Engineer: The target is a helix-hairpin-helix domain-containing protein from Gammaproteobacteria.

Target sequence: MTLSLGALAATVNINAADAETLSKELKGIGPVKAAAIVEYRKHHGAFSSPDQLTQVEGIGVKLLELNRARIVVREQE

Starting antibody Fv: VH: EVQLVESGGGLVQPGGSLRLSCAASGFTISDSIIHWVRQAPGKGLEWVGLIIPKKGLAIYDPKFQDRATISADNSKNTAYLQMNSLRAEDTAVYYCARDSELIIEYWGQGTLVTVSS VL: DIQMTQSPSSLSASVGDRVTITCRASRDIDDDLNWYQQKPGKAPKVLIYYADNLEEGVPSRFSGSGSGTDYTLTISSLQPEDFATYYCLQDFGSLDTFGQGTKVEIK

Predicted starting complex, target first:
Amino acid sequence: MTLSLGALAATVNINAADAETLSKELKGIGPVKAAAIVEYRKHHGAFSSPDQLTQVEGIGVKLLELNRARIVVREQE
Amino acid sequence: EVQLVESGGGLVQPGGSLRLSCAASGFTISDSIIHWVRQAPGKGLEWVGLIIPKKGLAIYDPKFQDRATISADNSKNTAYLQMNSLRAEDTAVYYCARDSELIIEYWGQGTLVTVSS
Amino acid sequence: DIQMTQSPSSLSASVGDRVTITCRASRDIDDDLNWYQQKPGKAPKVLIYYADNLEEGVPSRFSGSGSGTDYTLTISSLQPEDFATYYCLQDFGSLDTFGQGTKVEIK
């Protein structure tokens, strides 16, 4: 098993999770937005902070703040 | 009971400014998002912008970006809309509204601003 | 910017009629669309959220449908209290946009 217990409990890594996991774990993220997150990181490189999610089409500050506590950009030790 | 009460409307000269207040009760504004929406007489609803009071972060429709400021005072449980350089087309009822979980659900009754020479 | 086109701008109907109101977005908005009712002199009231979810306390004669760019509000059997103006609101991304409204008049 590659996931830590902490990651399973509360957070999703937006640089690693696939679209299906993103849409399951993040509130207000449907198939269109989840695919857009994956496409964004493929084209622009990894997110360096959760705030960069607002660069993804369809994801604004409201949706970011709703999900902020669920988001990591790298695994926490 | 959740309530929002707008105040500060009235008659304003062209070129002047408005400063509206949105006093909240029954909830803490820093746990919510507050929107400002206006409606000119006989016209439709027009979104002005929002504030996330916990972050002090405001977002505006580009139409208002250069002359509107939305702010909050969490200690007074109150949000504010300031608009400068007013014109006749800014005559409207101004509403504030609470957004929780991405639904603008609770609205105030509005305050009328009339811009006339 | 996402434009919302709401139609019709007004309609007249009789009590008991089925009424439909449509909103079209300039791009796919991923069901980020809400419907509001506004009666004269009152603040708007949410009816439907996320395209097809009925808000608590709203009569079941109201329903929402659609996906992608095309969304519909339906009143299955119009009642006298349904005289109002109806608005859609898109909530995709950072900016919100209302449709221009549909005034429903009861004959």

Analyst: Every structure and binding effect discussed here is a prediction, not a measurement.

Engineer: Numbering each chain sequentially, with H: for heavy, L: for light and no prefix for the target, judge H:E101R with L:S94N. Does binding drop?

Analyst: No, predicted binding climbs, making this the working design. The starting antibody has no reliable placement, whereas now L:N94 rests against G60 and hydrogen-bonds to the V61 backbone. H:R101 makes no lasting contact, though either edit could contribute.

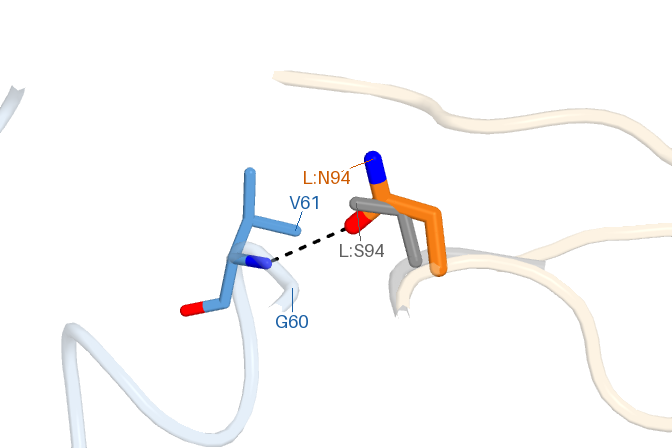
L:S94N beside G60 and V61, with the old side chain gray, the new one orange and target residues blue. Throughout, dashed lines are the polar contacts of just the one model drawn; the text goes by what most predictions agree on, which may be fewer bonds.

Engineer: If built, would L:D28G with L:N94R beat the working design?

Analyst: Probably not; it is predicted to fall far short, with no dependable pose. L:D28 only grazes V32, while L:N94 holds the V61 backbone. Arginine may be too long there, or glycine may loosen its own loop.

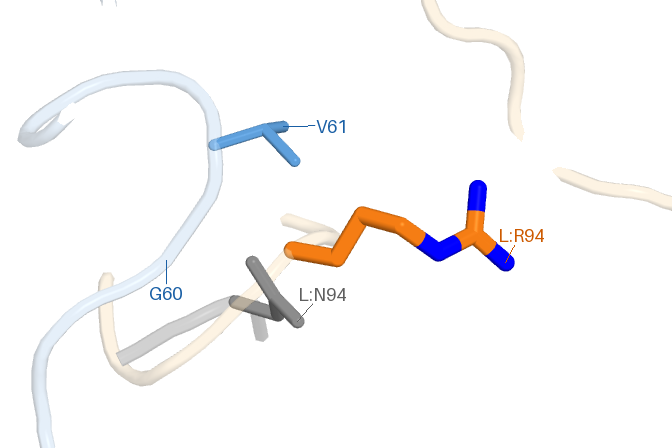
L:N94R with G60 and V61.

Engineer: Is H:D99A with H:L102Q a tighter or looser binder?

Analyst: Looser, by prediction. Alanine loses the H:D99 salt bridge to K62. H:L102 nestles against K62, L63 and L66, but polar glutamine keeps only K62. The L:D91 bridge to K62 also goes, so both charge pairing and hydrophobic packing may suffer.

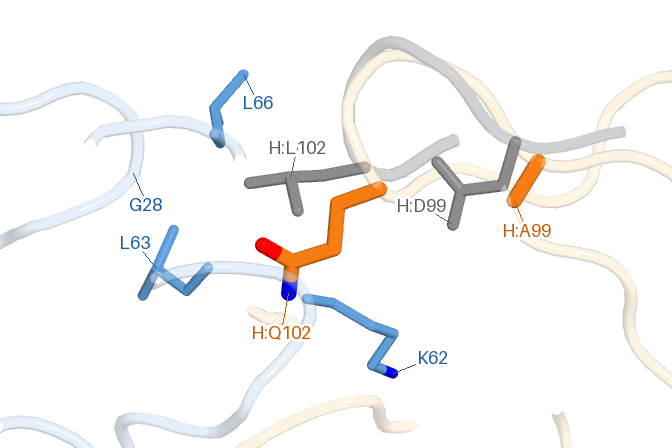
H:L102Q and H:D99A near K62, L63 and L66.

Engineer: Does binding drop with H:K55R and H:S100E?

Analyst: No, computed binding rises, and both edits carry forward. Lysine already touches E65; arginine adds a salt bridge to it and lies against R68 despite their like charges. Its broad, flat tip may suit that pair. H:S100 brushes L66, while H:E100 has no stable partner.

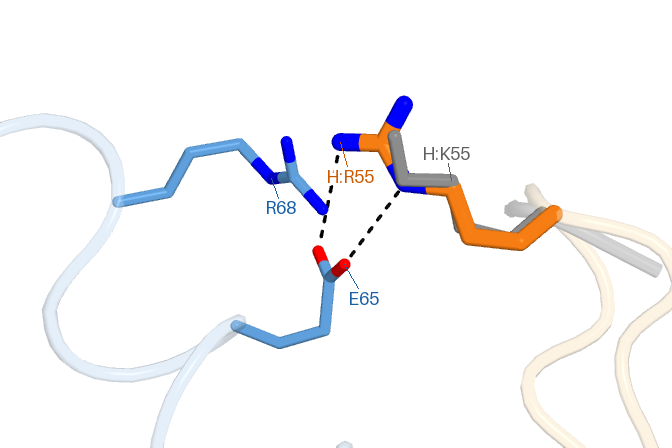
H:K55R beside E65 and R68.

Engineer: Would H:R101Y with L:D32N outdo the working design?

Analyst: Probably not; expected binding is much weaker. Neutral asparagine reduces the salt bridge with K33 to a hydrogen bond, and L:D91 loses its bridge to K62. Either residue at H:101 merely skims L66, so lost charge pairing is a plausible cause.

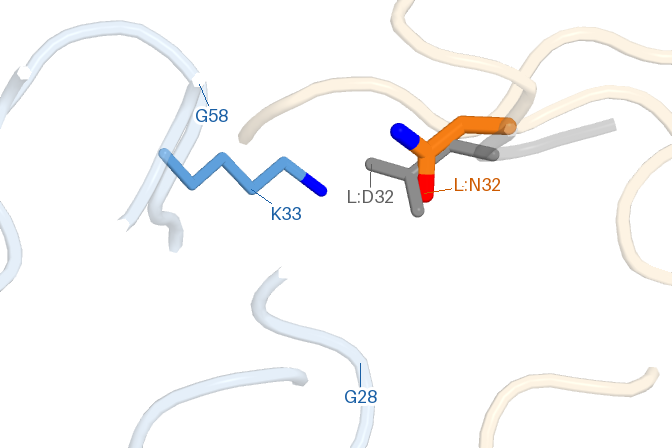
L:D32N with G28, K33 and G58.

Engineer: Is the variant with H:I29V, H:I52V and L:D96E tighter or looser?

Analyst: Tighter in the prediction, and it becomes the working design. H:29 stays off the target, H:V52 retains V61 and E65, and L:E96 retains the K62 salt bridge. H:D99 gains packing against K62, but such similar contacts do not clearly explain the improvement.

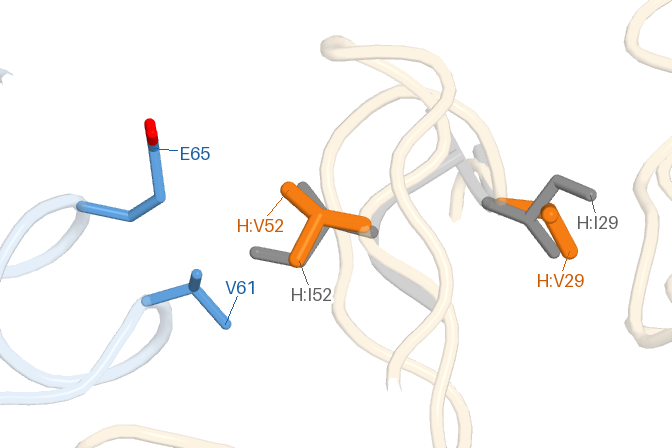
H:I52V and H:I29V, with V61 and E65.

Engineer: Judge H:R55Q with L:R27S. Does binding fall?

Analyst: Yes, predicted binding falls steeply. Glutamine still touches E65 but loses the salt bridge and the R68 contact. Serine gives up both packing and a salt bridge with E57. Two target glutamates thus lose positive partners at once.

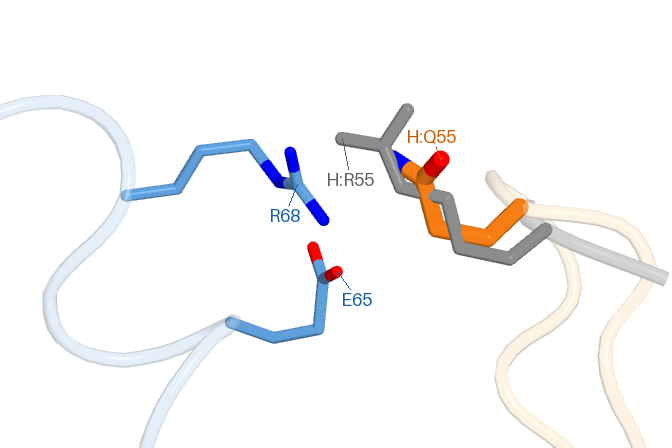
H:R55Q near E65 and R68.

Engineer: Would a variant with H:L50V, L:R27K and L:F92P bind better?

Analyst: Probably not; it is modelled as far weaker, and the pose shifts. The shorter valine loses K62, lysine loses E57 despite keeping the charge, and proline loses the aromatic ring's contacts with K33, E57 and G58. No single edit can be blamed.

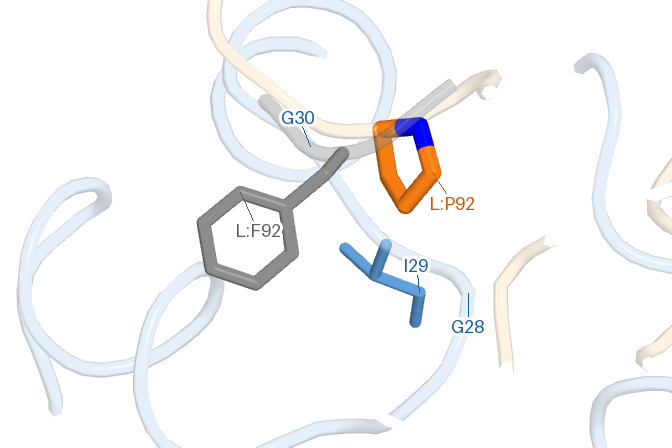
L:F92P near G28, I29 and G30, with the old binder overlaid on the new pose.

Engineer: Tighter or looser with H:L57D and L:G93A?

Analyst: Much looser, as computed. H:D57 still meets V61, as leucine does. L:G93 makes a backbone-to-backbone hydrogen bond with G58, whereas alanine hardly reaches it, and L:D30 loses its K33 bridge. That close approach may need glycine, though placing a charge beside V61 could also hurt.

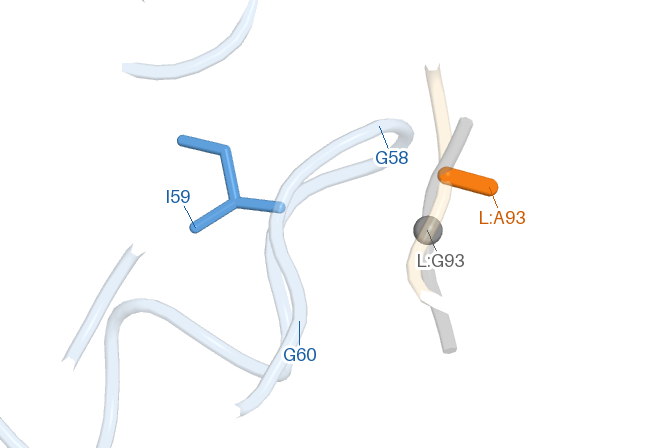
L:G93A beside G58, I59 and G60.

Engineer: Does binding drop with H:R55W and L:R27G?

Analyst: Yes, the predicted drop is large. Tryptophan covers E65 and R68 and hydrogen-bonds to E65, but cannot form arginine's salt bridge. Glycine abandons E57. Aromatic bulk apparently does not make up for the two lost charge pairs.

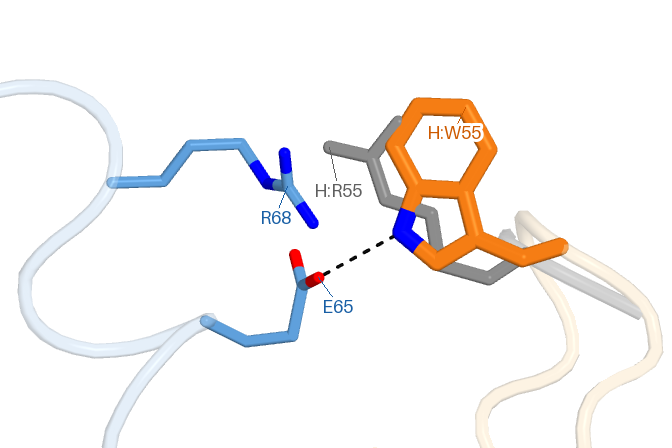
H:R55W with E65 and R68.

Engineer: Would H:R55Y, L:E55A and L:G93N together beat the working design?

Analyst: Probably not; expected binding falls far short. Tyrosine replaces arginine's salt bridge and packing with hydrogen bonds to E65 and R68. Asparagine, like alanine, loses the backbone bond to G58, again suggesting a need for glycine. L:55 has no persistent contact either way.

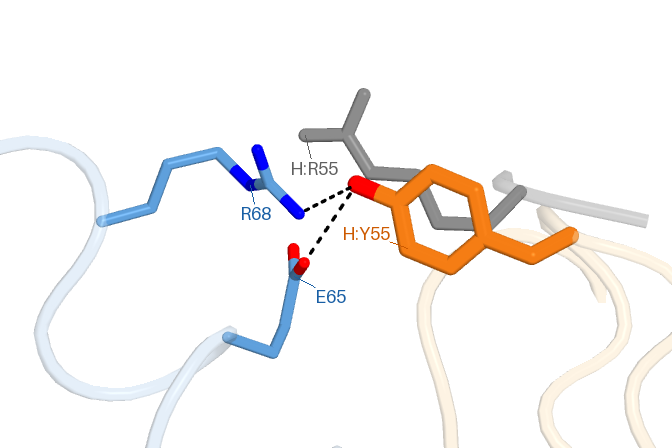
H:R55Y beside E65 and R68.

Engineer: And H:R55Y with L:F92Y, tighter or looser?

Analyst: Looser, by prediction. H:Y55 lies against E65 and R68 and hydrogen-bonds to R68, but the E65 salt bridge is gone. L:Y92 keeps phenylalanine's contacts with K33, E57 and G58, while L:D30 loses contacts with G30 and K33. Either edit could be responsible.

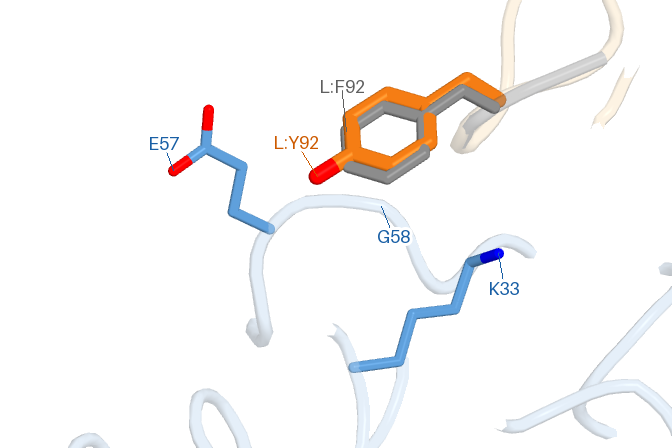
L:F92Y with K33, E57 and G58.

Engineer: Judge L:R27E, L:Y50L and L:G93I. Does binding suffer?

Analyst: Yes, predicted binding plunges, and no reliable pose remains. The edits turn E57's partner negative, remove a ring that skims G28 through G30, and add bulk where the backbone meets G58. Repulsion and crowding are plausible causes.

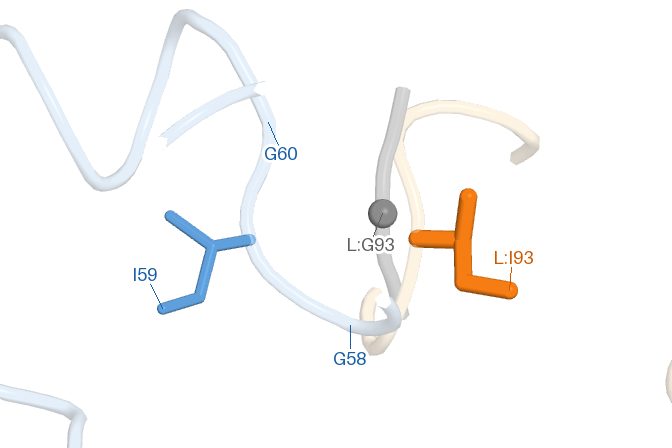
L:G93I near G58, I59 and G60.

Engineer: Would H:L57K, H:R101E, L:E55M and L:F92Y together come out ahead?

Analyst: Most likely, yes; predicted binding improves, and all four join the working design. Where H:R101 only brushes L66, the restored glutamate packs against it and forms a salt bridge with K27. The H:L102 backbone gains a hydrogen bond to K62. H:K57 keeps V61, L:Y92 keeps its three partners, and L:M55 stays clear. L:D30 loses the same contacts as in the earlier L:F92Y variant, so that loss seems tolerable. The K27 bridge may help, but its effect is not isolated.

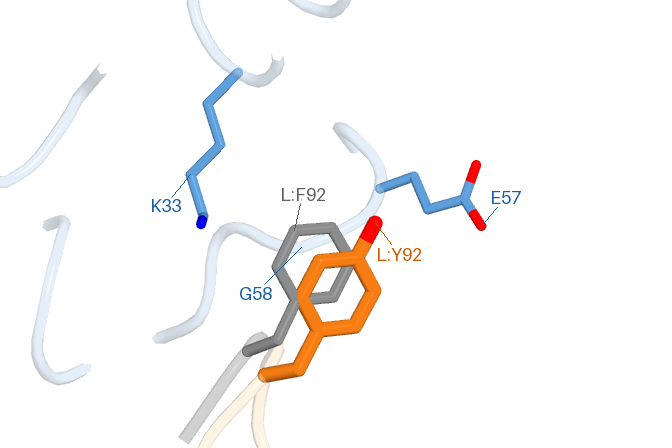
L:F92Y beside K33, E57 and G58.

Engineer: Is H:V29I with H:S32A tighter or looser?

Analyst: Neither; computed affinity is about the same, so the working design stays. These positions make no sustained target contact before or after.

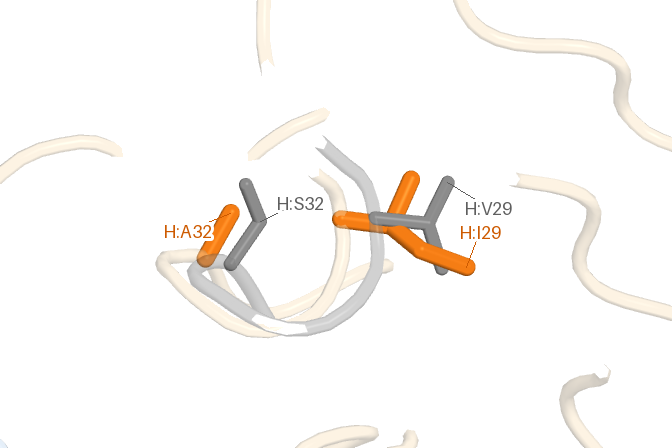
H:V29I and H:S32A, with no target residue near enough to draw.

Engineer: Does binding drop with H:I59F and L:Y92E?

Analyst: Yes, sharply in the prediction. H:F59 keeps isoleucine's V61 contact, though H:K57 loses its own. L:E92 retains G58 but loses K33 and E57. Glutamate lacks the ring's broad surface and may be repelled by E57.

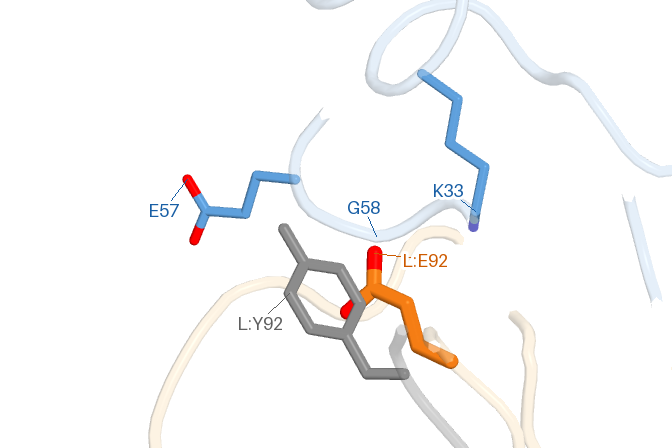
L:Y92E with K33, E57 and G58.

Engineer: Would H:V52T with L:Y92W beat the working design?

Analyst: Probably not; it is modelled as much weaker. Threonine still meets V61 and E65, and tryptophan still meets K33, E57 and G58, so direct contacts do not explain it. Elsewhere, salt bridges from H:R55 to E65 and L:D30 to K33 disappear. Added polarity or bulk may disturb these neighbours.

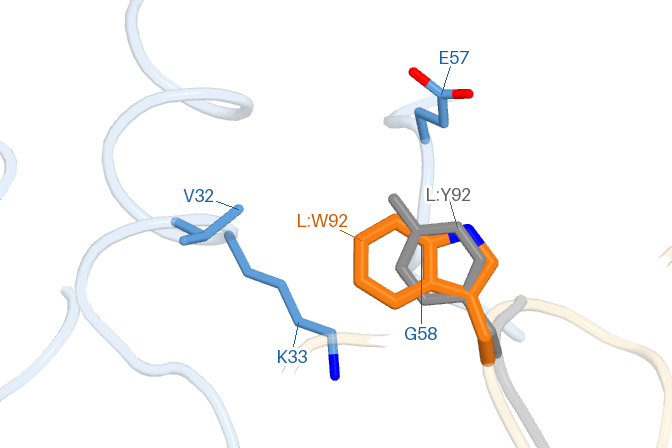
L:Y92W near V32, K33, E57 and G58.

Engineer: Which design is best overall?

Analyst: The one carrying H:I29V, H:I52V, H:K55R, H:L57K, H:S100E, L:E55M, L:F92Y, L:S94N and L:D96E, which is predicted to bind far better than the start.

Its sequence: VH: EVQLVESGGGLVQPGGSLRLSCAASGFTVSDSIIHWVRQAPGKGLEWVGLIVPKRGKAIYDPKFQDRATISADNSKNTAYLQMNSLRAEDTAVYYCARDEELIIEYWGQGTLVTVSS VL: DIQMTQSPSSLSASVGDRVTITCRASRDIDDDLNWYQQKPGKAPKVLIYYADNLMEGVPSRFSGSGSGTDYTLTISSLQPEDFATYYCLQDYGNLETFGQGTKVEIK

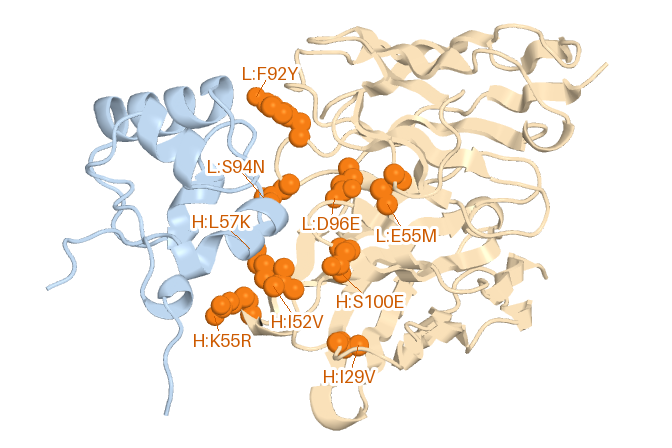
The whole final complex, with the target pale blue, the binder pale orange and side chains that differ from the start as orange spheres.

Engineer: What does this target want from a binder?

Analyst: The predictions favor complementary charges: acidic H:D99, L:D91 and L:E96 around K62, L:D30 and L:D32 at K33, and H:E101 at K27, with arginines at H:55 for E65 and L:27 for E57.

They also favor aliphatic packing by H:I33, H:L50, H:V52, H:I59 and H:L102 along the helix from V61 to L66. Around the E57 to G60 loop, they prefer phenylalanine or tyrosine at L:92, glycine at L:93 to bond with G58, and asparagine at L:94 to reach the V61 backbone.

They discourage removing those charge pairs, adding a side chain at L:93, or putting proline, glutamate or tryptophan at L:92. Because every variant combines edits, these single-position preferences remain inferences.